# Tuning a minibinder against an LpdD-like domain

The surface covered by this 84-residue minibinder spanned two helices and an exposed strand edge of its target, the LpdD-like chaperone-like domain-containing protein from a Thorarchaeota archaeon. Nothing here was made or tested: structures and outcomes alike were computed.

Target sequence: MKLEREYRSRKITLEARWIGDDFATTIYGGDAAHIGGVSIATVSESKHRGVPTVSVSTVSVPGHKEFVLSAPLAERICRRTHCTVTLMLGVHFDDATSGDIDAVSSLLEDLVSEMLSKMPTKNG

Starting binder: SLSPRRALRLVRANRPELRRFLERNDFTPAEIDLVLRLAEKSAREAEEDGIDYDLSKYAGRDPDDLVGGVSIHQILFYLAEQAQ

Predicted structure:
């Protein structure tokens, strides 16, 4: 699956695929696409309250703060799919204002929402 | 495990402490506002989804050593819980 958005005349691309029963997503673009952070989210059965629990682990490239967004987005995908999920995020805009940060955040959430709406059900 | 309703209450009750933590870890005001907003949104969504948080991996860890190596919004839930 591949989805795109445009912001400030630059492309932001989401690519996603099944890796067996797990789901891998990458989001990259802006003025300089790169690898800024990777989050992995898992859901497991909790014995404490009888409900599932989510856990997210993240690795970031020093000086990059994509993990601010990659972690909650990976959590969301995981909560909605009950799959193990990776999300790599590498979106950069030169001289980003607070307004740009907010706009990009909303755009990434919209990309993830569209991806979730179009996800095929797993065969199994 | 931490329920999303409790996570949300903890973030709201401890915003000054969480903001100070983010400031000393080199977050800008805009980034701090975004992180706190995402933490609350994640907790609200997790409540709707019926899923709790497993924060056991943070036990005994110094949160300042974990920034960038774990999930910042969940570190904030952990920090707020420790402040009780």
């Amino acid at each position: 699956m591949k989805l795109e958005r445009e912001y400030r005349s630059r492309k932001i691309t989401l690519e996603a695929r099944w890796i067996g029963d797990d789901f891998a997503t990458t989001i990259y673009g802006g003025d300089a696409a790169h690898i800024g952070g990777v989050s992995i989210a898992t859901v497991s059965e909790s014995k404490h309250r009888g409900v599932p629990t989510v856990s997210v682990s993240t690795v970031s490239v020093p000086g990059h703060k994509e993990f601010v967004l990659s972690a909650p987005l990976a959590e969301r995908i995981c909560r909605r799919t009950h799959c193990t999920v990776t999300l790599m995020l590498g979106v950069h805009f030169d001289d980003a204002t607070s307004g740009d940060i907010d706009a990009v955040s909303s755009l990434l959430e919209d990309l993830v929402s569209e991806m979730l709406s179009k996800m095929p059900t797993k065969n199994g | 495990s931490l329920s999303p309703r409790r996570a949300l209450r903890l973030v709201r009750a401890n915003r000054p402490e969480l903001r100070r933590f983010l400031e000393r870890n080199d977050f800008t005001p805009a980034e701090i506002d975004l992180v706190l907003r995402l933490a609350e949104k994640s907790a609200r969504e997790a409540e709707e989804d019926g899923i709790d948080y497993d924060l056991s991996k943070y036990a005994g860890r110094d949160p300042d050593d974990l920034v960038g190596g774990v999930s910042i919004h969940q570190i904030l839930f952990y920090l707020a819980e420790q402040a009780q």

Each candidate was compared with the parent sequence, the best design up to that point. Residues belong to the binder unless labelled as the target's.

## The target's helical face and the binder's loops

The first candidate put glycine in place of Asp49, a second-helix residue that formed salt bridges with target Arg79 and Arg80. It was predicted to bind less readily. Glycine made no steady contact, and the lost charge pairing probably mattered.

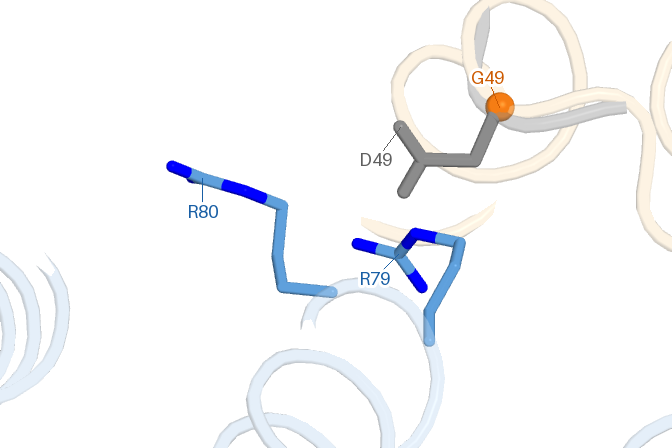
Glycine in place of Asp49 near target Arg79 and Arg80, with old side chains gray, new ones orange and target residues blue. In every panel, a dashed line is a polar contact in that particular model; some don't hold up in repeat predictions, and the text doesn't count them.

Next came tyrosine in place of Gly69, a loop residue that grazed target Thr58. The outcome was a large predicted loss of binding. No reliable pose emerged, perhaps because a ring could not fit so close to the strand.

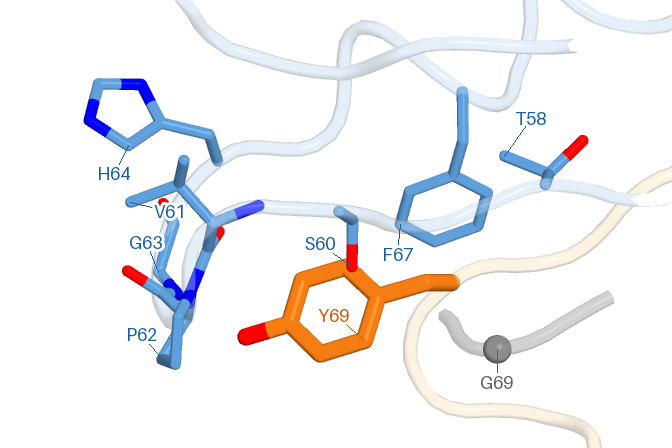
Tyrosine in place of Gly69, overlaid on the parent's pose near target Thr58, Ser60 and Phe67.

One candidate combined glutamate in place of Ala46, which rested against target Arg79, with arginine in place of Ile72, a third-helix residue touching target Phe67 and Val68. As a binder it was predicted to be far inferior. Its placement was uncertain. A charge on that nonpolar patch could have been costly, but neither swap was tested alone.

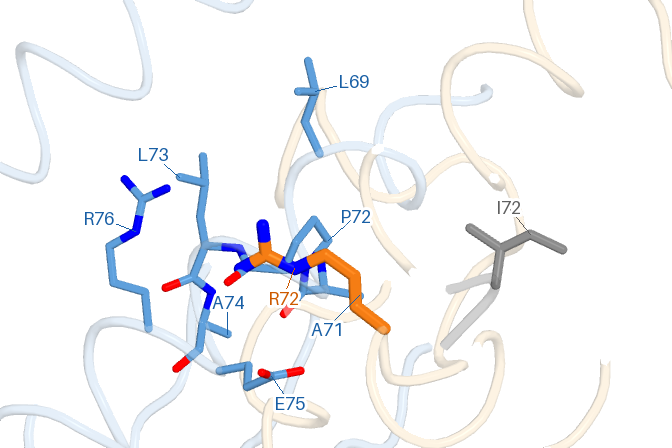
Arginine in place of Ile72, overlaid on the parent's pose near target Leu69, Ala71 and Pro72.

Another paired glycine in place of Asp26, whose loop backbone hydrogen-bonded to target Lys65, with methionine in place of Glu45, which formed salt bridges with target Arg76 and Arg79. Predicted affinity was lower. The backbone bond survived, but methionine merely leaned on target Arg76, without either bridge.

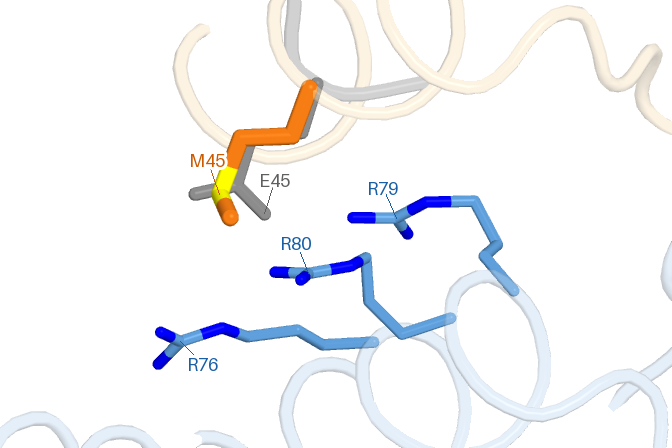
Methionine in place of Glu45 near target Arg76, Arg79 and Arg80.

Glycine in place of Asp26 was then tried alone. The binder was predicted to bind as before. The bond to target Lys65 needed no side chain, which pointed to Met45 as the likely cause of the preceding loss.

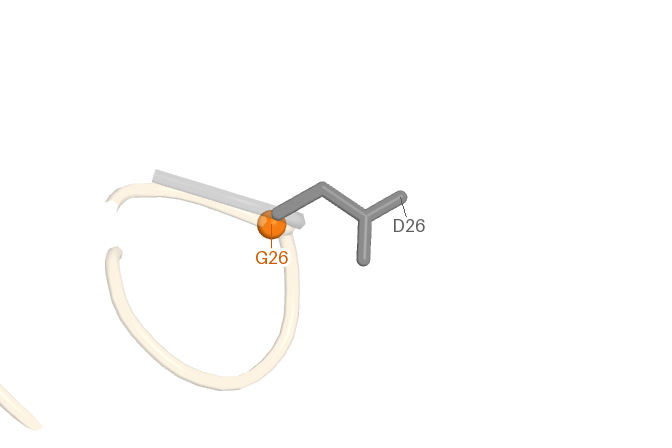
Glycine in place of Asp26, with no target residue close enough to be drawn.

Phenylalanine in place of Tyr53 altered a loop residue that touched target Val54 and hydrogen-bonded to target Glu75. The result was no real change in predicted binding. The ring still met the valine, and Ser42 picked up a bond to the glutamate, possibly compensating for the missing hydroxyl.

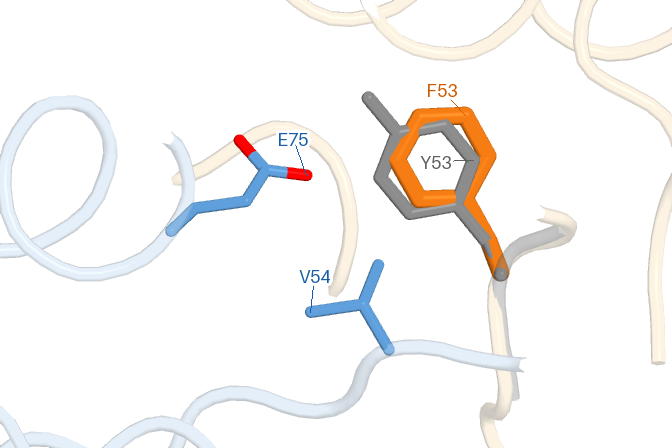
Phenylalanine in place of Tyr53 near target Val54 and Glu75.

Proline in place of Ala46 revisited the helical position against target Arg79. The candidate was expected to bind far worse than its parent. The complex had no dependable pose, plausibly because proline, lacking a backbone NH, disrupted the helix.

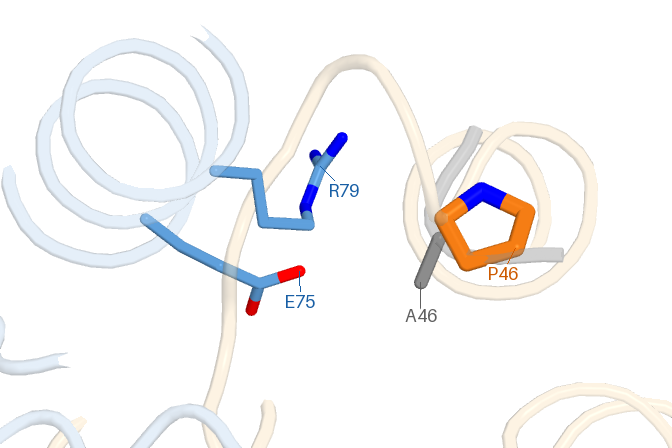
Proline in place of Ala46, overlaid on the parent's pose near target Glu75 and Arg79.

## The target's strand edge and neighbouring arginines

With the starting binder still the parent, phenylalanine in place of Ile51 changed a loop residue lying against target Pro52, Thr53, Val54 and Arg79. Predicted affinity was higher, and this became the parent sequence. The ring kept those partners and reached target Val43 and His82, apparently filling the space between strand and helix more fully.

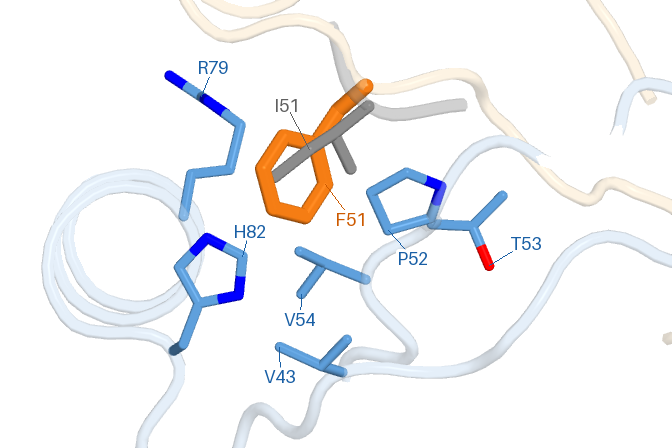
Phenylalanine in place of Ile51 among target Val43, Pro52, Thr53, Val54, Arg79 and His82.

Glutamate in place of Asp49 lengthened the acid paired with target Arg79 and Arg80. The candidate was modelled to bind about as readily, and the parent stayed. Both salt bridges persisted, suggesting that charge mattered more than length.

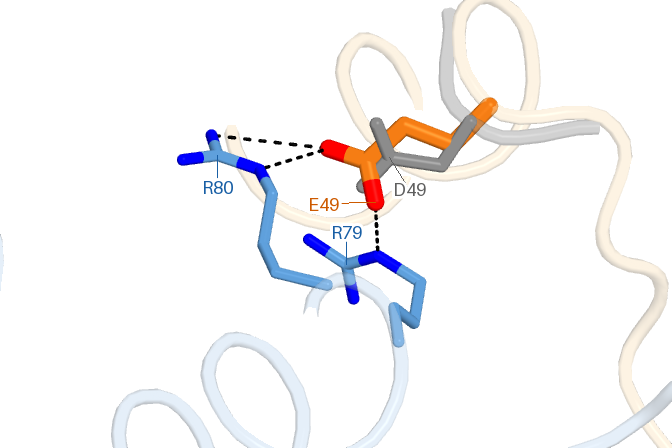
Glutamate in place of Asp49 near target Arg79 and Arg80.

Valine in place of Asp54 changed a loop residue resting on target Thr53. The computed outcome was a severe loss of binding. No trustworthy pose was found; a branched, nonpolar side chain may have distorted the loop.

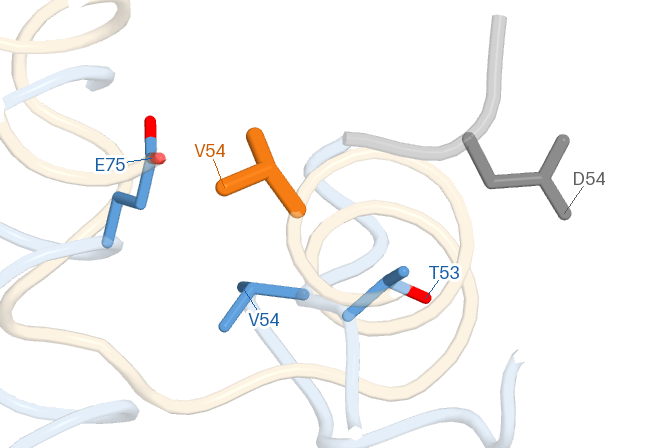
Valine in place of Asp54, overlaid on the parent's pose near target Thr53, Val54 and Glu75.

Asparagine in place of Asp54 followed at the same site. Its predicted binding was on par with the parent's, and it was not kept. It still touched target Thr53, so the position seemed to need aspartate's shape or polarity rather than its charge.

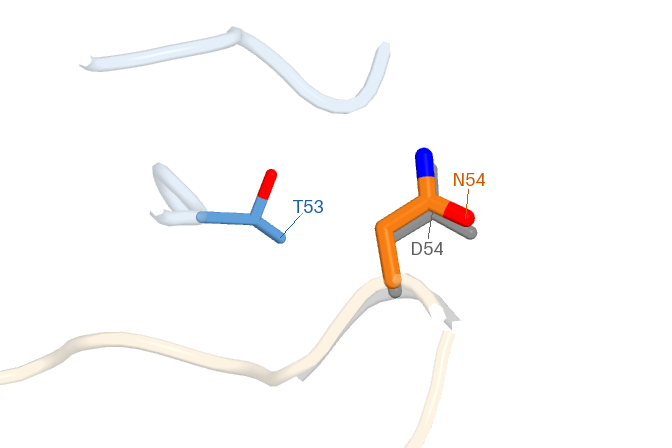
Asparagine in place of Asp54 near target Thr53.

## Along the binder's second and third helices

The next candidate had leucine in place of Val70, a loop residue brushing target Val56 and Thr58, and glutamine in place of His73, a third-helix residue that touched target Pro72 and hydrogen-bonded to target Glu75. Predicted affinity rose, and both swaps entered the parent sequence. Leucine lightly met target Ser57 as well, while glutamine stayed on the proline and traded the glutamate bond for one to target Val68's backbone. Either swap could have been responsible.

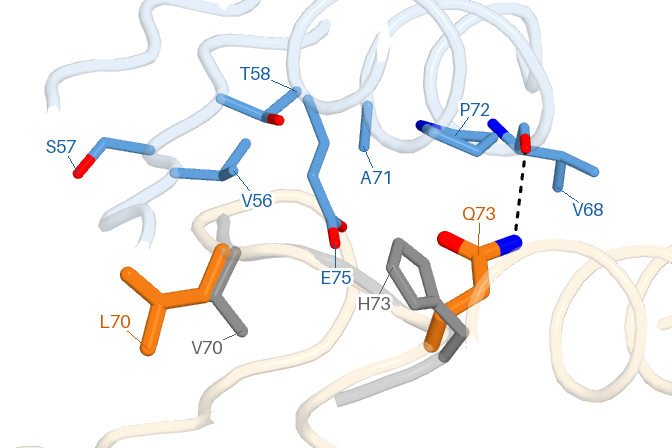
Leucine in place of Val70 and glutamine in place of His73 near target Val56, Thr58, Val68, Pro72 and Glu75.

Proline in place of Ser42 altered a second-helix residue only just reaching target Pro72 and Arg79. The binder was predicted to bind much less readily. Proline's own contacts were faint, so strain within the helix seemed the likelier cause.

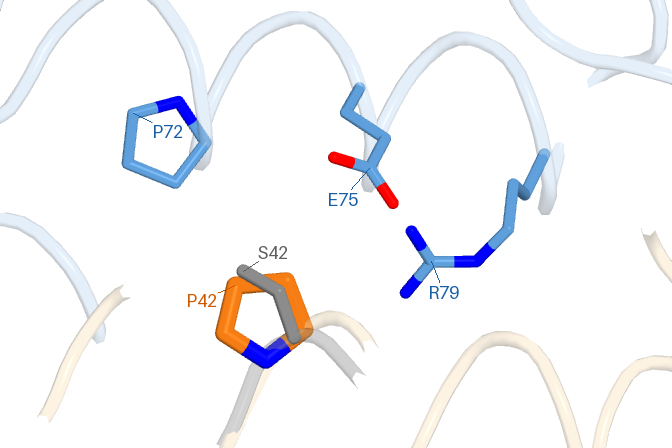
Proline in place of Ser42 near target Pro72, Glu75 and Arg79.

Leucine in place of Lys41, which formed a salt bridge with target Glu109 but lay near the like-charged target Arg76, came with asparagine in place of Asp49, the partner of target Arg79 and Arg80. The outcome was a steep fall in predicted binding. Both new residues hardly reached the target, and Glu45 lost its bridge to target Arg79. The missing charge pairs probably outweighed any relief of repulsion, though each swap's share was unknown.

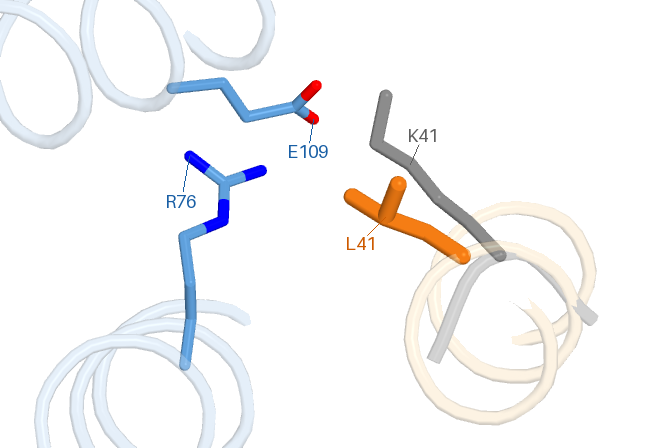
Leucine in place of Lys41 near target Arg76 and Glu109.

## Around target Lys65, Phe67 and His82

Leucine in place of Phe27 shrank a loop residue lying on target Lys65, Phe67 and Val68. This candidate was predicted to be the superior binder and became the parent sequence. Leucine touched only the lysine, and Gln73 lost its bond to target Val68, so the contacts did not explain the gain.

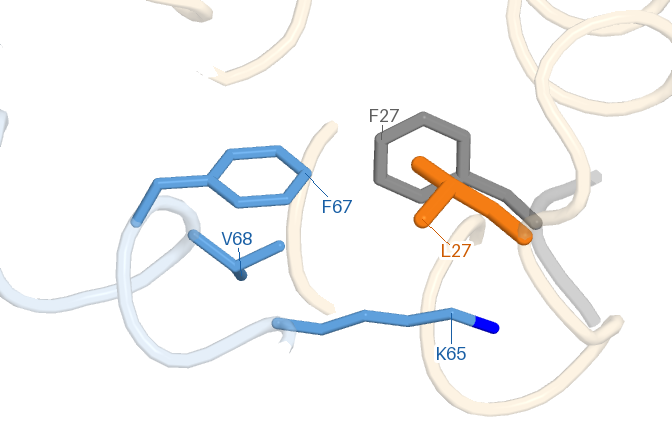
Leucine in place of Phe27 near target Lys65, Phe67 and Val68.

Lysine in place of Leu27 then changed that same neighbour of target Lys65. Computed affinity was far lower. The new side chain held no stable contact, presumably repelled by the target's positive charge.

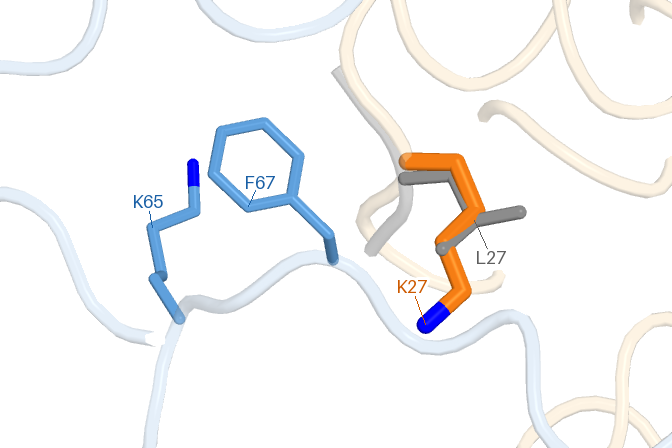
Lysine in place of Leu27 near target Lys65 and Phe67.

Tyrosine in place of Phe51 added a hydroxyl to the ring seated between the target's strand and its Arg79 and His82. Predicted binding stayed much as before, and the parent was retained. Tyrosine hydrogen-bonded to the histidine and the arginine's backbone but lost target Val43, changes that may have cancelled.

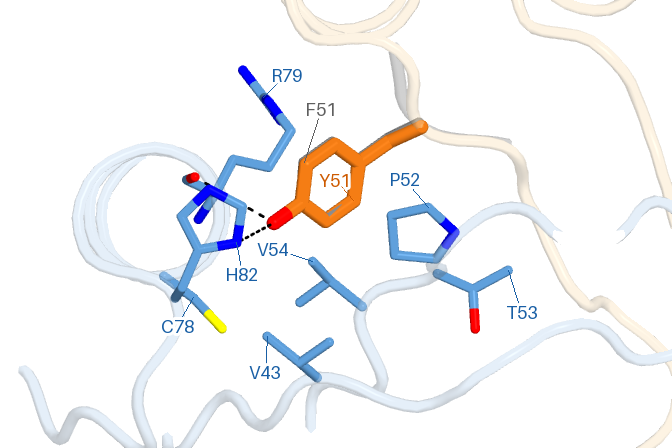
Tyrosine in place of Phe51 among target Val43, Pro52, Val54, Arg79 and His82.

Tryptophan in place of Ile72 enlarged a residue resting on target Phe67. The outcome was a large drop in predicted binding. Tryptophan also reached target Val68, but Val67 lost target Phe67 and Leu70 lost its backbone bond to target Thr58, suggesting that the bulk displaced the loop.

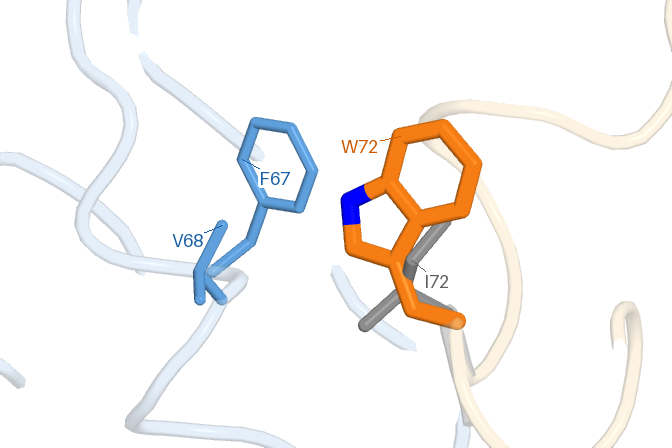
Tryptophan in place of Ile72 near target Phe67 and Val68.

## What this target wants from a binder

The best design carried Leu27, Phe51, Leu70 and Gln73. It had a confidently modelled interface and was predicted to bind far better than the starting binder.

Final binder: SLSPRRALRLVRANRPELRRFLERNDLTPAEIDLVLRLAEKSAREAEEDGFDYDLSKYAGRDPDDLVGGLSIQQILFYLAEQAQ

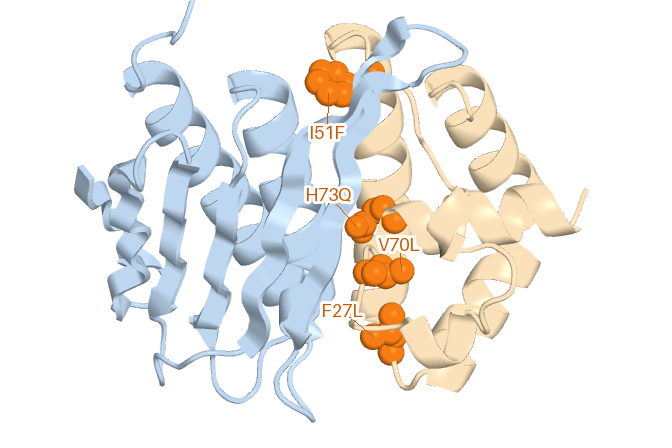
The final complex, with the target pale blue, the binder pale orange and side chains differing from the start as orange spheres.

The predictions favored an aromatic ring at binder position 51, between the target's strand and helix, and acids at 45 and 49, facing target Arg76, Arg79 and Arg80. They preferred leucine to phenylalanine or lysine at 27, isoleucine to tryptophan at 72, and aspartate or asparagine to valine at 54. Leu70 and Gln73 were supported only as a pair, and Lys41, opposite target Glu109, was never changed alone.

The predictions argued against proline in the second helix, bulk at Gly69 beside the target's strand, positive charge near target Lys65, and neutralizing the acids that faced the target's arginines.